# A minibinder for a Chloroflexota DNA methyltransferase

The target is the site-specific DNA-methyltransferase (adenine-specific) from Chloroflexota.

Target sequence: MTNSAKNKENKVHKELWSVATAVRDARYTAAVAAYENARMDGLCHDGAWECALAAMRSADFTSIVTKVLTEK

Starting binder: DEKEKLKKMLIKFGEKNFDKIFDKVEKLLKPEKKKYLKEIRKEEKKEGGNGKKVKKIVKKLLEAIGNAVKKILLQELEEYVDEFKQ

Structure prediction before any mutation:
Amino acid sequence: MTNSAKNKENKVHKELWSVATAVRDARYTAAVAAYENARMDGLCHDGAWECALAAMRSADFTSIVTKVLTEK
Amino acid sequence: DEKEKLKKMLIKFGEKNFDKIFDKVEKLLKPEKKKYLKEIRKEEKKEGGNGKKVKKIVKKLLEAIGNAVKKILLQELEEYVDEFKQ
Repeated sequence: MTNSAKNKENKVHKELWSVATAVRDARYTAAVAAYENARMDGLCHDGAWECALAAMRSADFTSIVTKVLTEK
Repeated sequence: DEKEKLKKMLIKFGEKNFDKIFDKVEKLLKPEKKKYLKEIRKEEKKEGGNGKKVKKIVKKLLEAIGNAVKKILLQELEEYVDEFKQ
């Protein structure tokens, strides 16, 4: 009777893990790219680091959730 | 439909709460950030202050921050979803 609900809970946990992982990966990638681009543009380490943090903070969450949860 | 509900719920949660999560991570890792940035400055002043070694140190710090973000985000998402199901 509740087996369907239990299967959905396991699915939900897996989906949350996938979302968190995708968010981490996208933000890490964006931060690395931002650092590298800033250094190529001539910013010092401190400036490039601030660019990396800004990119990591502002990377899109909505797009990532949508992609992960509509993937087939 | 269950997936669509989850999607909307996570988008709402994430857009509302992610800055707070990131702020927590930055506070927790402030000593590590200071340590790695000091190492980066030392490495840049050396003759070997090329981008390879500096980039490697930067990637390690960014990876640590990302892992902390993932861990805290997952924990808060699970709590949020569990409360919704109650």

All structures and binding outcomes here are computed predictions, and none is measured in an experiment.

## The surface around target Arg57 and Phe61

The first mutant gives the binder valine in place of Lys3, glutamine in place of Asp23, isoleucine in place of Val58 and tryptophan in place of Asn67. Predicted binding is reduced, so the starting design remains the current lead. Salt bridges from Lys3 to target Glu15 and from Asp23 to target Arg57 disappear, and the tryptophan only grazes target Arg24, to which Asn67 hydrogen-bonds. These polar losses may explain the result.

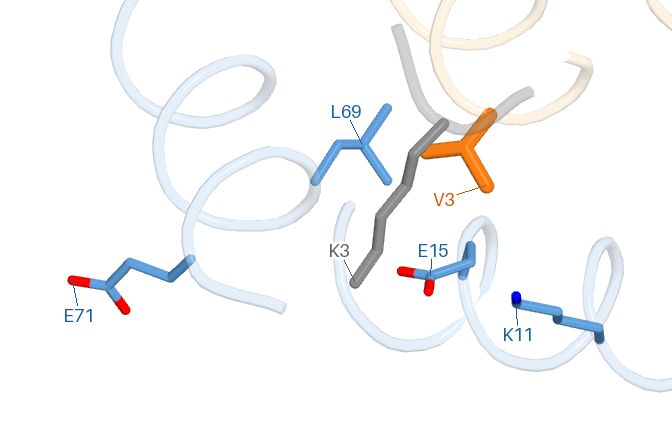
Valine (orange) in place of binder Lys3 (gray), with target residues including Glu15 and Leu69 in blue. Dashes in these pictures mark polar contacts in a single prediction; the text goes by what most predictions agree on, which may be fewer bonds.

Next come arginine in place of Phe18, tryptophan in place of Phe22, asparagine in place of Leu37 and valine in place of Leu74. This mutant underperforms in silico. Trp22 reaches target Leu53 and Asn37 hydrogen-bonds to target His45, but position 18 leaves target Arg27 and position 74 leaves target Leu16. Binder Asp23 and Glu26 also lose their salt bridges to target Arg57.

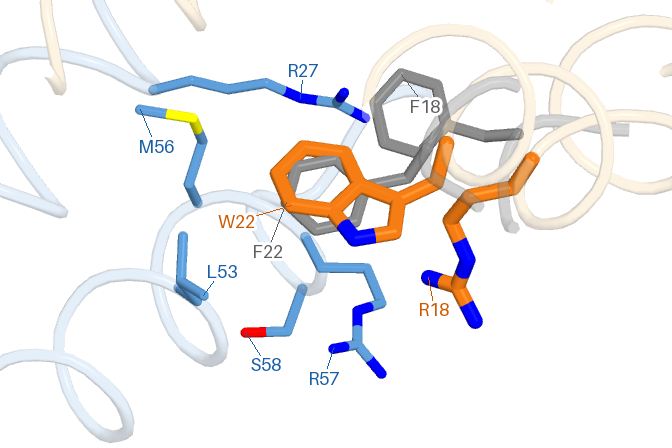
Tryptophan in place of binder Phe22 and arginine in place of Phe18, with target Arg27, Met56 and Arg57.

With leucine in place of Gly14, glutamate in place of Asp19, phenylalanine in place of Leu37 and arginine in place of Leu73, the predicted loss is large. The modelled complex is too uncertain for its contacts to be read. Leu73 lies against target Ala20, Val23 and Phe61 in the current lead, so a charge forced into that nonpolar patch is one possible cause.

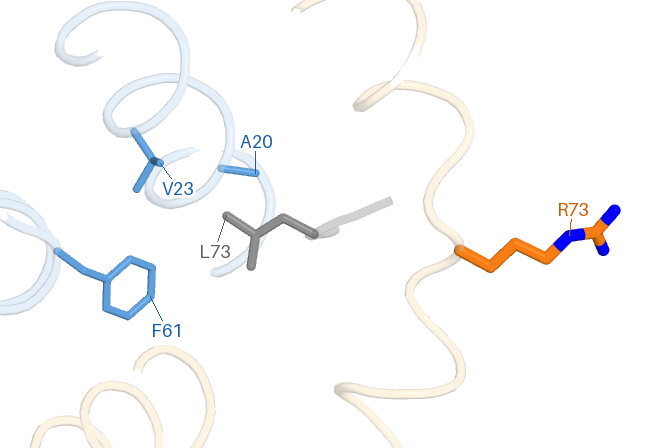
Arginine in place of binder Leu73, overlaid on the earlier design's pose, with target Ala20, Val23 and Phe61.

## Along the target helix from Val12 to Arg24

A mutant with arginine in place of Leu6, methionine in place of Phe18, methionine in place of Leu61 and tyrosine in place of Leu74 is predicted to bind more tightly, and becomes the current lead. Arg6 rests against target Val12 and forms a salt bridge with target Glu15, whose charge leucine cannot complement. Position 18 shifts from target Arg27 to Phe61, Met61 adds target Tyr35, and Tyr74 extends to target Ala20. Any of these could contribute.

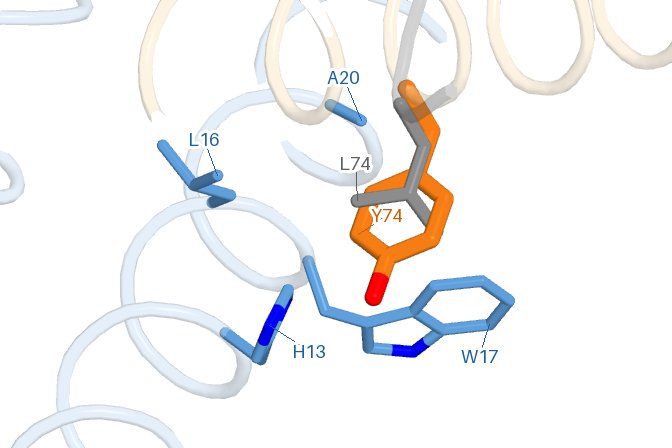
Tyrosine in place of binder Leu74, with target His13, Leu16, Trp17 and Ala20.

Alanine in place of Met61, leucine in place of Glu63, isoleucine in place of Tyr74 and lysine in place of Glu78 leave predicted binding about unchanged, and are not carried forward. Ala61 still meets target Trp49, Leu63 target Tyr28, and Ile74 target Trp17 and Ala20. The hydrogen bond from Glu78 to target His13 is lost, which suggests that it is dispensable.

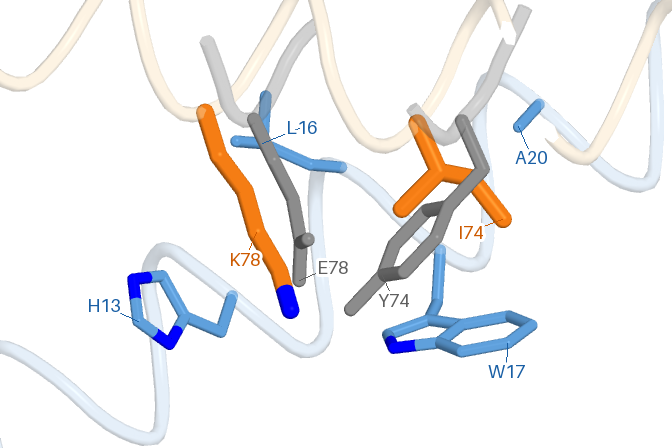
Isoleucine in place of binder Tyr74 and lysine in place of Glu78, with target His13, Leu16 and Trp17.

The next mutant has leucine in place of Glu26, leucine in place of Val58, methionine in place of Leu73 and phenylalanine in place of Tyr74. It is inferior by the score. Leu58 gains target Trp49, but Met73 loses target Phe61 and Phe74 loses target Ala20. Leu26 cannot keep the salt bridge to target Arg57, a plausible part of the cost.

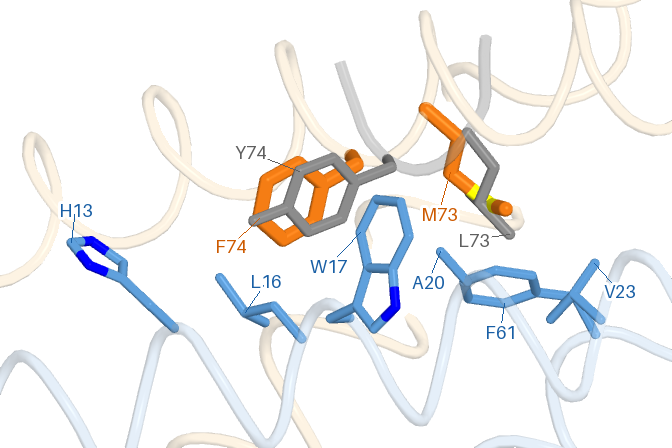
Phenylalanine in place of binder Tyr74 and methionine in place of Leu73, with target Trp17, Ala20 and Phe61.

Leucine in place of Arg6, alanine in place of Lys7, phenylalanine in place of Ile65 and alanine in place of Lys70 give a predicted loss. Position 6 gives up its salt bridge to target Glu15, Ala7 falls short of target Thr66, and Phe65 loses target Ala31. Lys70 stretches across target Trp17 and hydrogen-bonds to target Thr21, while alanine does neither.

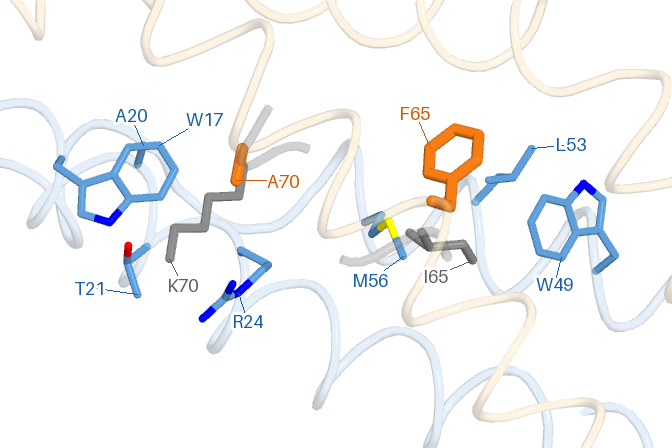
Alanine in place of binder Lys70 and phenylalanine in place of Ile65, with target Trp17, Thr21 and Trp49.

With glutamine in place of Arg6, glutamine in place of Arg41, phenylalanine in place of Tyr74 and proline in place of Glu78, the mutant is predicted to bind more weakly. Neutral Gln6 only skims target Val12 and Glu15, and Phe74 loses target Leu16. Pro78 drops the hydrogen bond to target His13 and may distort its own helix. Arg41 has little contact to lose.

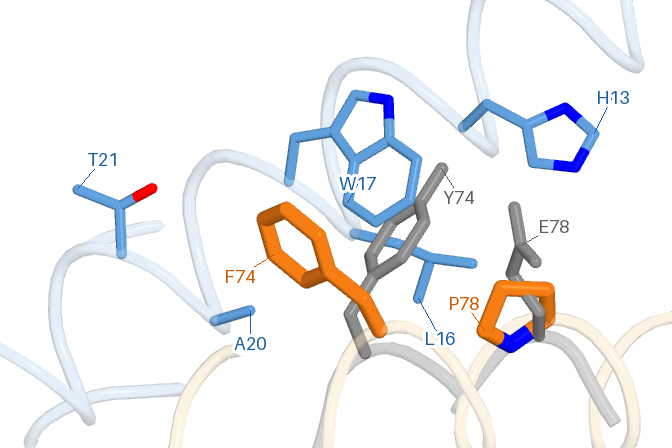
Phenylalanine in place of binder Tyr74 and proline in place of Glu78, with target His13, Leu16 and Trp17.

Another mutant combines valine in place of Glu26, arginine in place of Lys59, proline in place of Lys70 and phenylalanine in place of Tyr74. Predicted binding is greatly reduced. Arg59 gains a salt bridge to target Glu36, but position 26 loses its own to target Arg57, and Pro70 reaches neither target Trp17 nor Thr21. Proline also lacks the backbone amide hydrogen that a helix uses, which may deepen the loss.

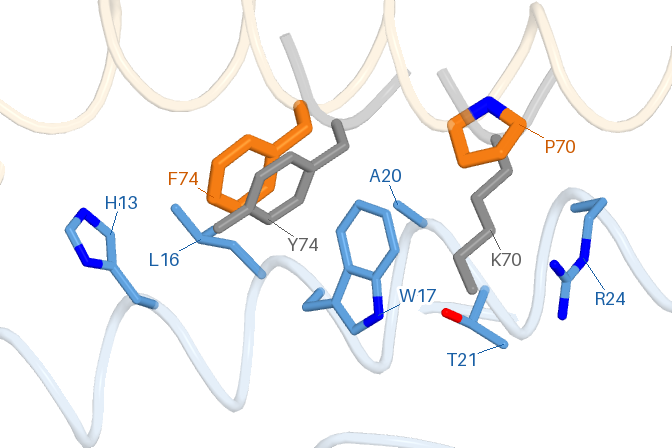
Proline in place of binder Lys70 and phenylalanine in place of Tyr74, with target Trp17, Thr21 and Arg24.

The mutant with leucine in place of Lys7, alanine in place of Ile40, glutamine in place of Glu63 and valine in place of Leu73 is far inferior by the score. Leu7, Ala40 and Gln63 keep their predecessors' partners, while Val73 retains target Ala20 but loses target Val23 and Phe61. Elsewhere, binder Leu10 separates from target Leu16. The contacts do not clearly explain so large a drop.

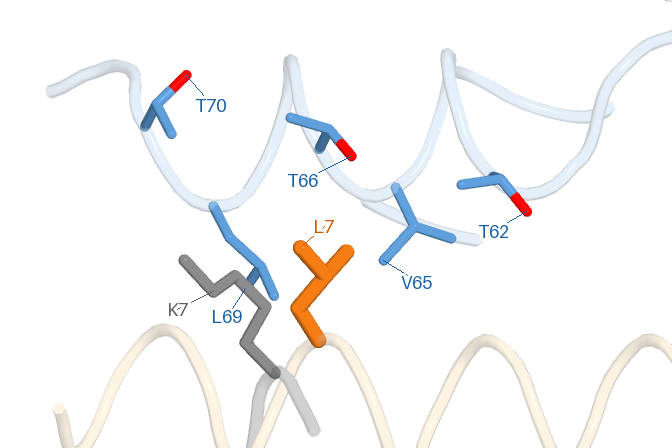
Leucine in place of binder Lys7, with target Val65, Thr66 and Leu69.

Next are isoleucine in place of Val54, glutamine in place of Lys70, valine in place of Leu73 and methionine in place of Leu77. Predicted binding is improved, and this mutant becomes the current lead. Gln70 preserves the lysine's contacts and hydrogen-bonds to target Arg24, where lysine brings like charges together. Met77 extends beyond target Leu16 to target Val19 and Ala20, while position 54 stays peripheral. Val73 sheds the same contacts as in the previous mutant, so they appear dispensable here, perhaps because nearby Met77 compensates.

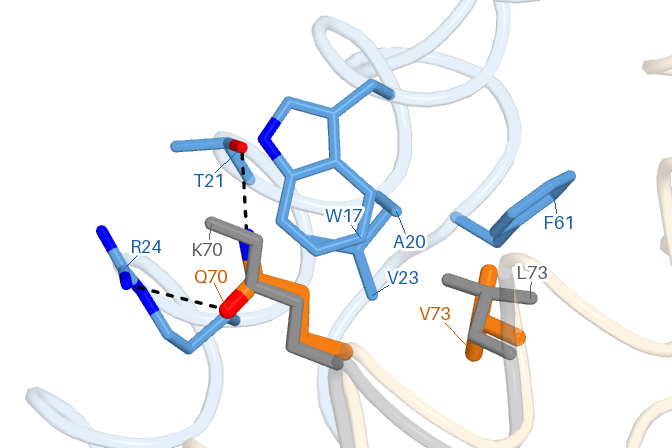
Glutamine in place of binder Lys70 and valine in place of Leu73, with target Ala20, Thr21 and Arg24.

Valine in place of Arg6, methionine in place of Leu10, isoleucine in place of Lys33 and aspartate in place of Glu78 bring a large predicted loss. Val6 makes no lasting contact, forfeiting the salt bridge to target Glu15, and Ile33 cannot pair with target Asp46 and Glu50. Met10 adds target Val19 and Leu69, and Asp78 still hydrogen-bonds to target His13, so the lost charge pairs are a plausible cause.

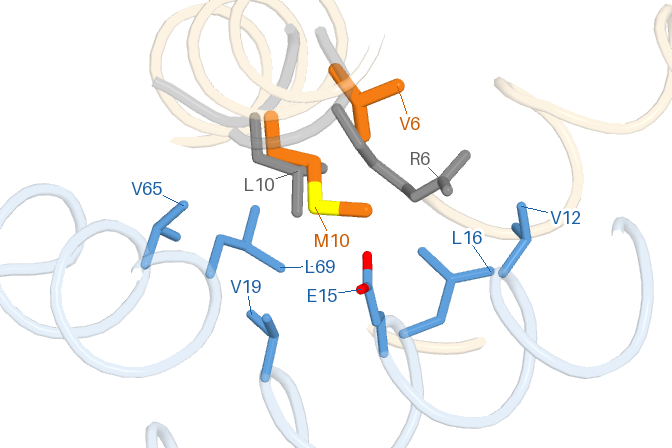
Methionine in place of binder Leu10 and valine in place of Arg6, with target Glu15, Leu16 and Val65.

With alanine in place of Lys7, glutamate in place of Lys59, leucine in place of Tyr74 and lysine in place of Glu78, predicted binding is essentially unchanged, and the current lead stays. Ala7 keeps only target Leu69, and Glu59 sits clear of the target. Positions 74 and 78 lose their hydrogen bonds to target His13, but Leu74 still covers target Leu16, Trp17 and Ala20. That nonpolar coverage seems to be enough.

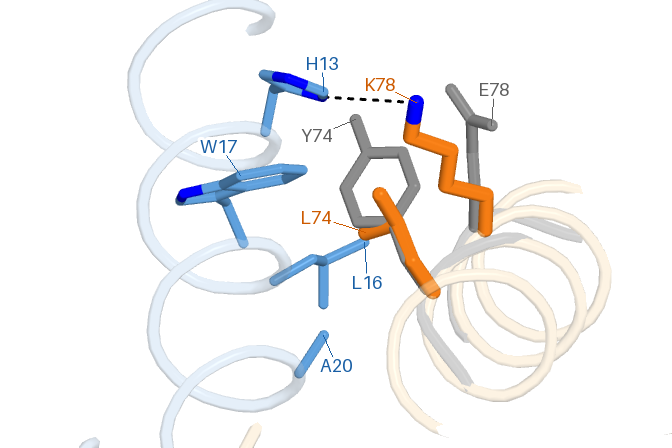
Leucine in place of binder Tyr74 and lysine in place of Glu78, with target His13, Leu16 and Trp17.

## The edge at target Tyr35 and His45

The next mutant carries valine in place of Ile40, leucine in place of Glu44, leucine in place of Lys55 and isoleucine in place of Ala64. It outperforms in silico and becomes the current lead. Leu55 settles against the ring of target Tyr35, whereas the lysine has no stable partner. Val40 stays against target His45, whose hydrogen bond passes from binder Glu44 to binder Tyr36. Ile64 does not engage the target. The new nonpolar contact may help, though no replacement is tested alone.

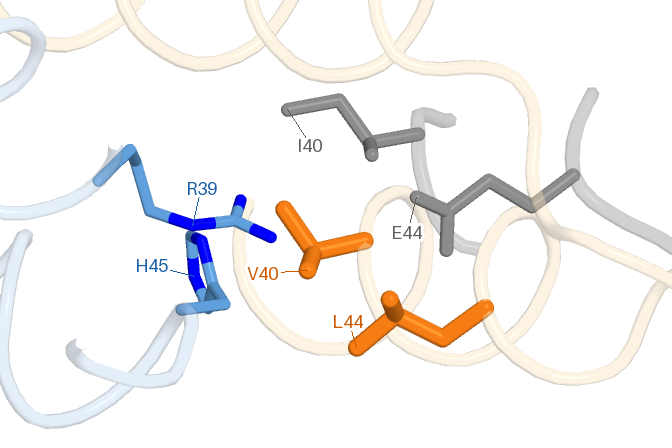
Valine in place of binder Ile40 and leucine in place of Glu44, with target Arg39 and His45.

## The target helices bearing Leu16 and Val65

Arginine in place of Lys7, phenylalanine in place of Leu10, leucine in place of Phe22 and glutamine in place of Tyr36 yield a mutant predicted to bind much more weakly. Leu22 loses target Met56, and Gln36 loses both the hydrogen bond to target His45 and the contact with target Trp49. Arg7 hydrogen-bonds to target Thr66 and Phe10 spreads onto target Val19 and Leu69, but these gains apparently do not offset the missing aromatic rings.

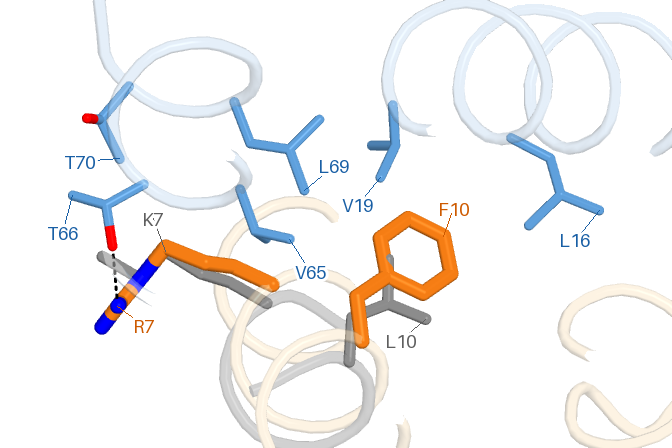
Phenylalanine in place of binder Leu10 and arginine in place of Lys7, with target Leu16, Val65 and Thr66.

A mutant with valine in place of Leu10, lysine in place of Asp19, threonine in place of Ile54 and isoleucine in place of Leu55 underperforms in silico. Val10 no longer reaches target Leu16, and Thr54 and Ile55 only brush target Tyr35. Lys19 loses the salt bridge and backbone hydrogen bond to target Arg57, a residue that probably favors acidic neighbors.

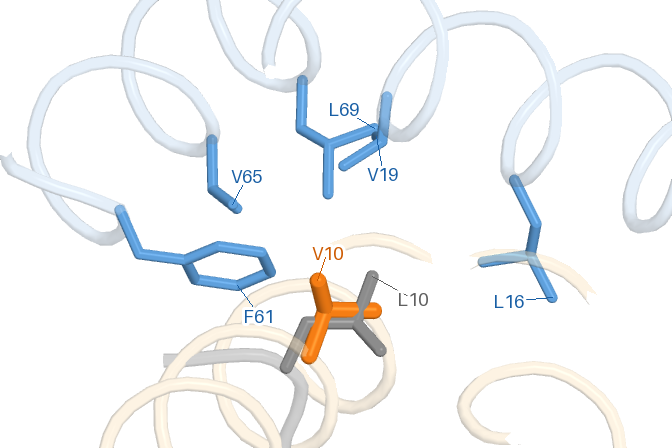
Valine in place of binder Leu10, with target Leu16, Phe61 and Val65.

With isoleucine in place of Glu2, glutamate in place of Lys7, alanine in place of Asp19 and arginine in place of Gln70, predicted binding is reduced. Ile2 makes no lasting contact, and Glu7 hydrogen-bonds to target Thr66. The likelier costs are that Ala19 cannot pair with target Arg57 and that Arg70, while keeping the glutamine's contacts, returns a positive charge beside target Arg24.

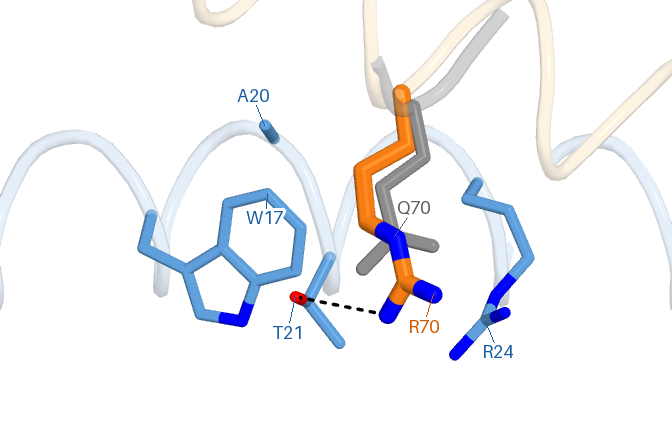
Arginine in place of binder Gln70, with target Trp17, Ala20, Thr21 and Arg24.

## The whole interface

The best design overall is the mutant that introduces Val40, Leu44, Leu55 and Ile64. It inherits Arg6, Met18, Ile54, Met61, Gln70, Val73, Tyr74 and Met77, and is far superior to the starting design by the score.

Final binder: DEKEKRKKMLIKFGEKNMDKIFDKVEKLLKPEKKKYLKEVRKELKKEGGNGKKILKIVKKMLEIIGNAVQKIVYQEMEEYVDEFKQ

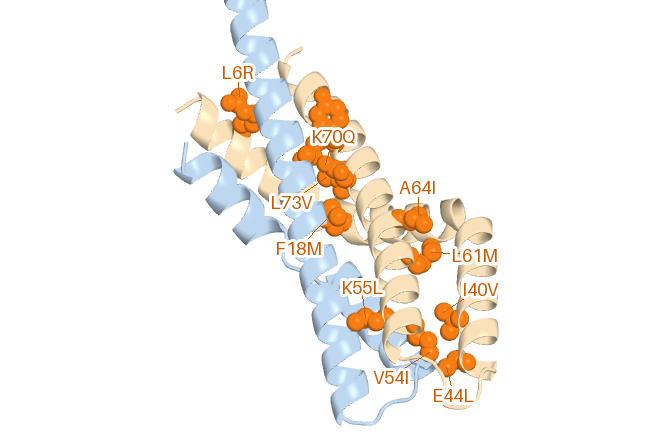
The final complex, with the target pale blue, the binder pale orange and side chains that differ from the start as orange spheres.

The predictions favor two binder helices with a broad nonpolar face bordered by complementary charges, though each preference is inferred from grouped replacements. On the first helix, they favor arginine at position 6 for target Glu15, and acids at 19, 23 and 26 around target Arg57. Leucine suits position 10, between target Leu16 and Val65, as do phenylalanine at 22 against target Met56 and tyrosine at 36 by target His45 and Trp49.

On the second helix, nonpolar residues at 55, 58, 61, 62 and 65 cover the surface around target Tyr35, Trp49 and Met56. Neutral, polar glutamine is favored at 70, beside target Thr21 and Arg24. Hydrophobic side chains at 73, 74 and 77 cover target Leu16, Trp17 and Ala20, with tyrosine, leucine or isoleucine tolerated at 74, and hydrogen bonds to target His13 appear optional.

The predictions disfavor mutants that strip charged partners from target Glu15 or Arg57, place a positive charge at binder position 70 or 73, or put proline in the second helix. Extra contacts alone are no guide, since the mutants with methionine or phenylalanine at binder position 10 touch more of the target there and still show large predicted losses.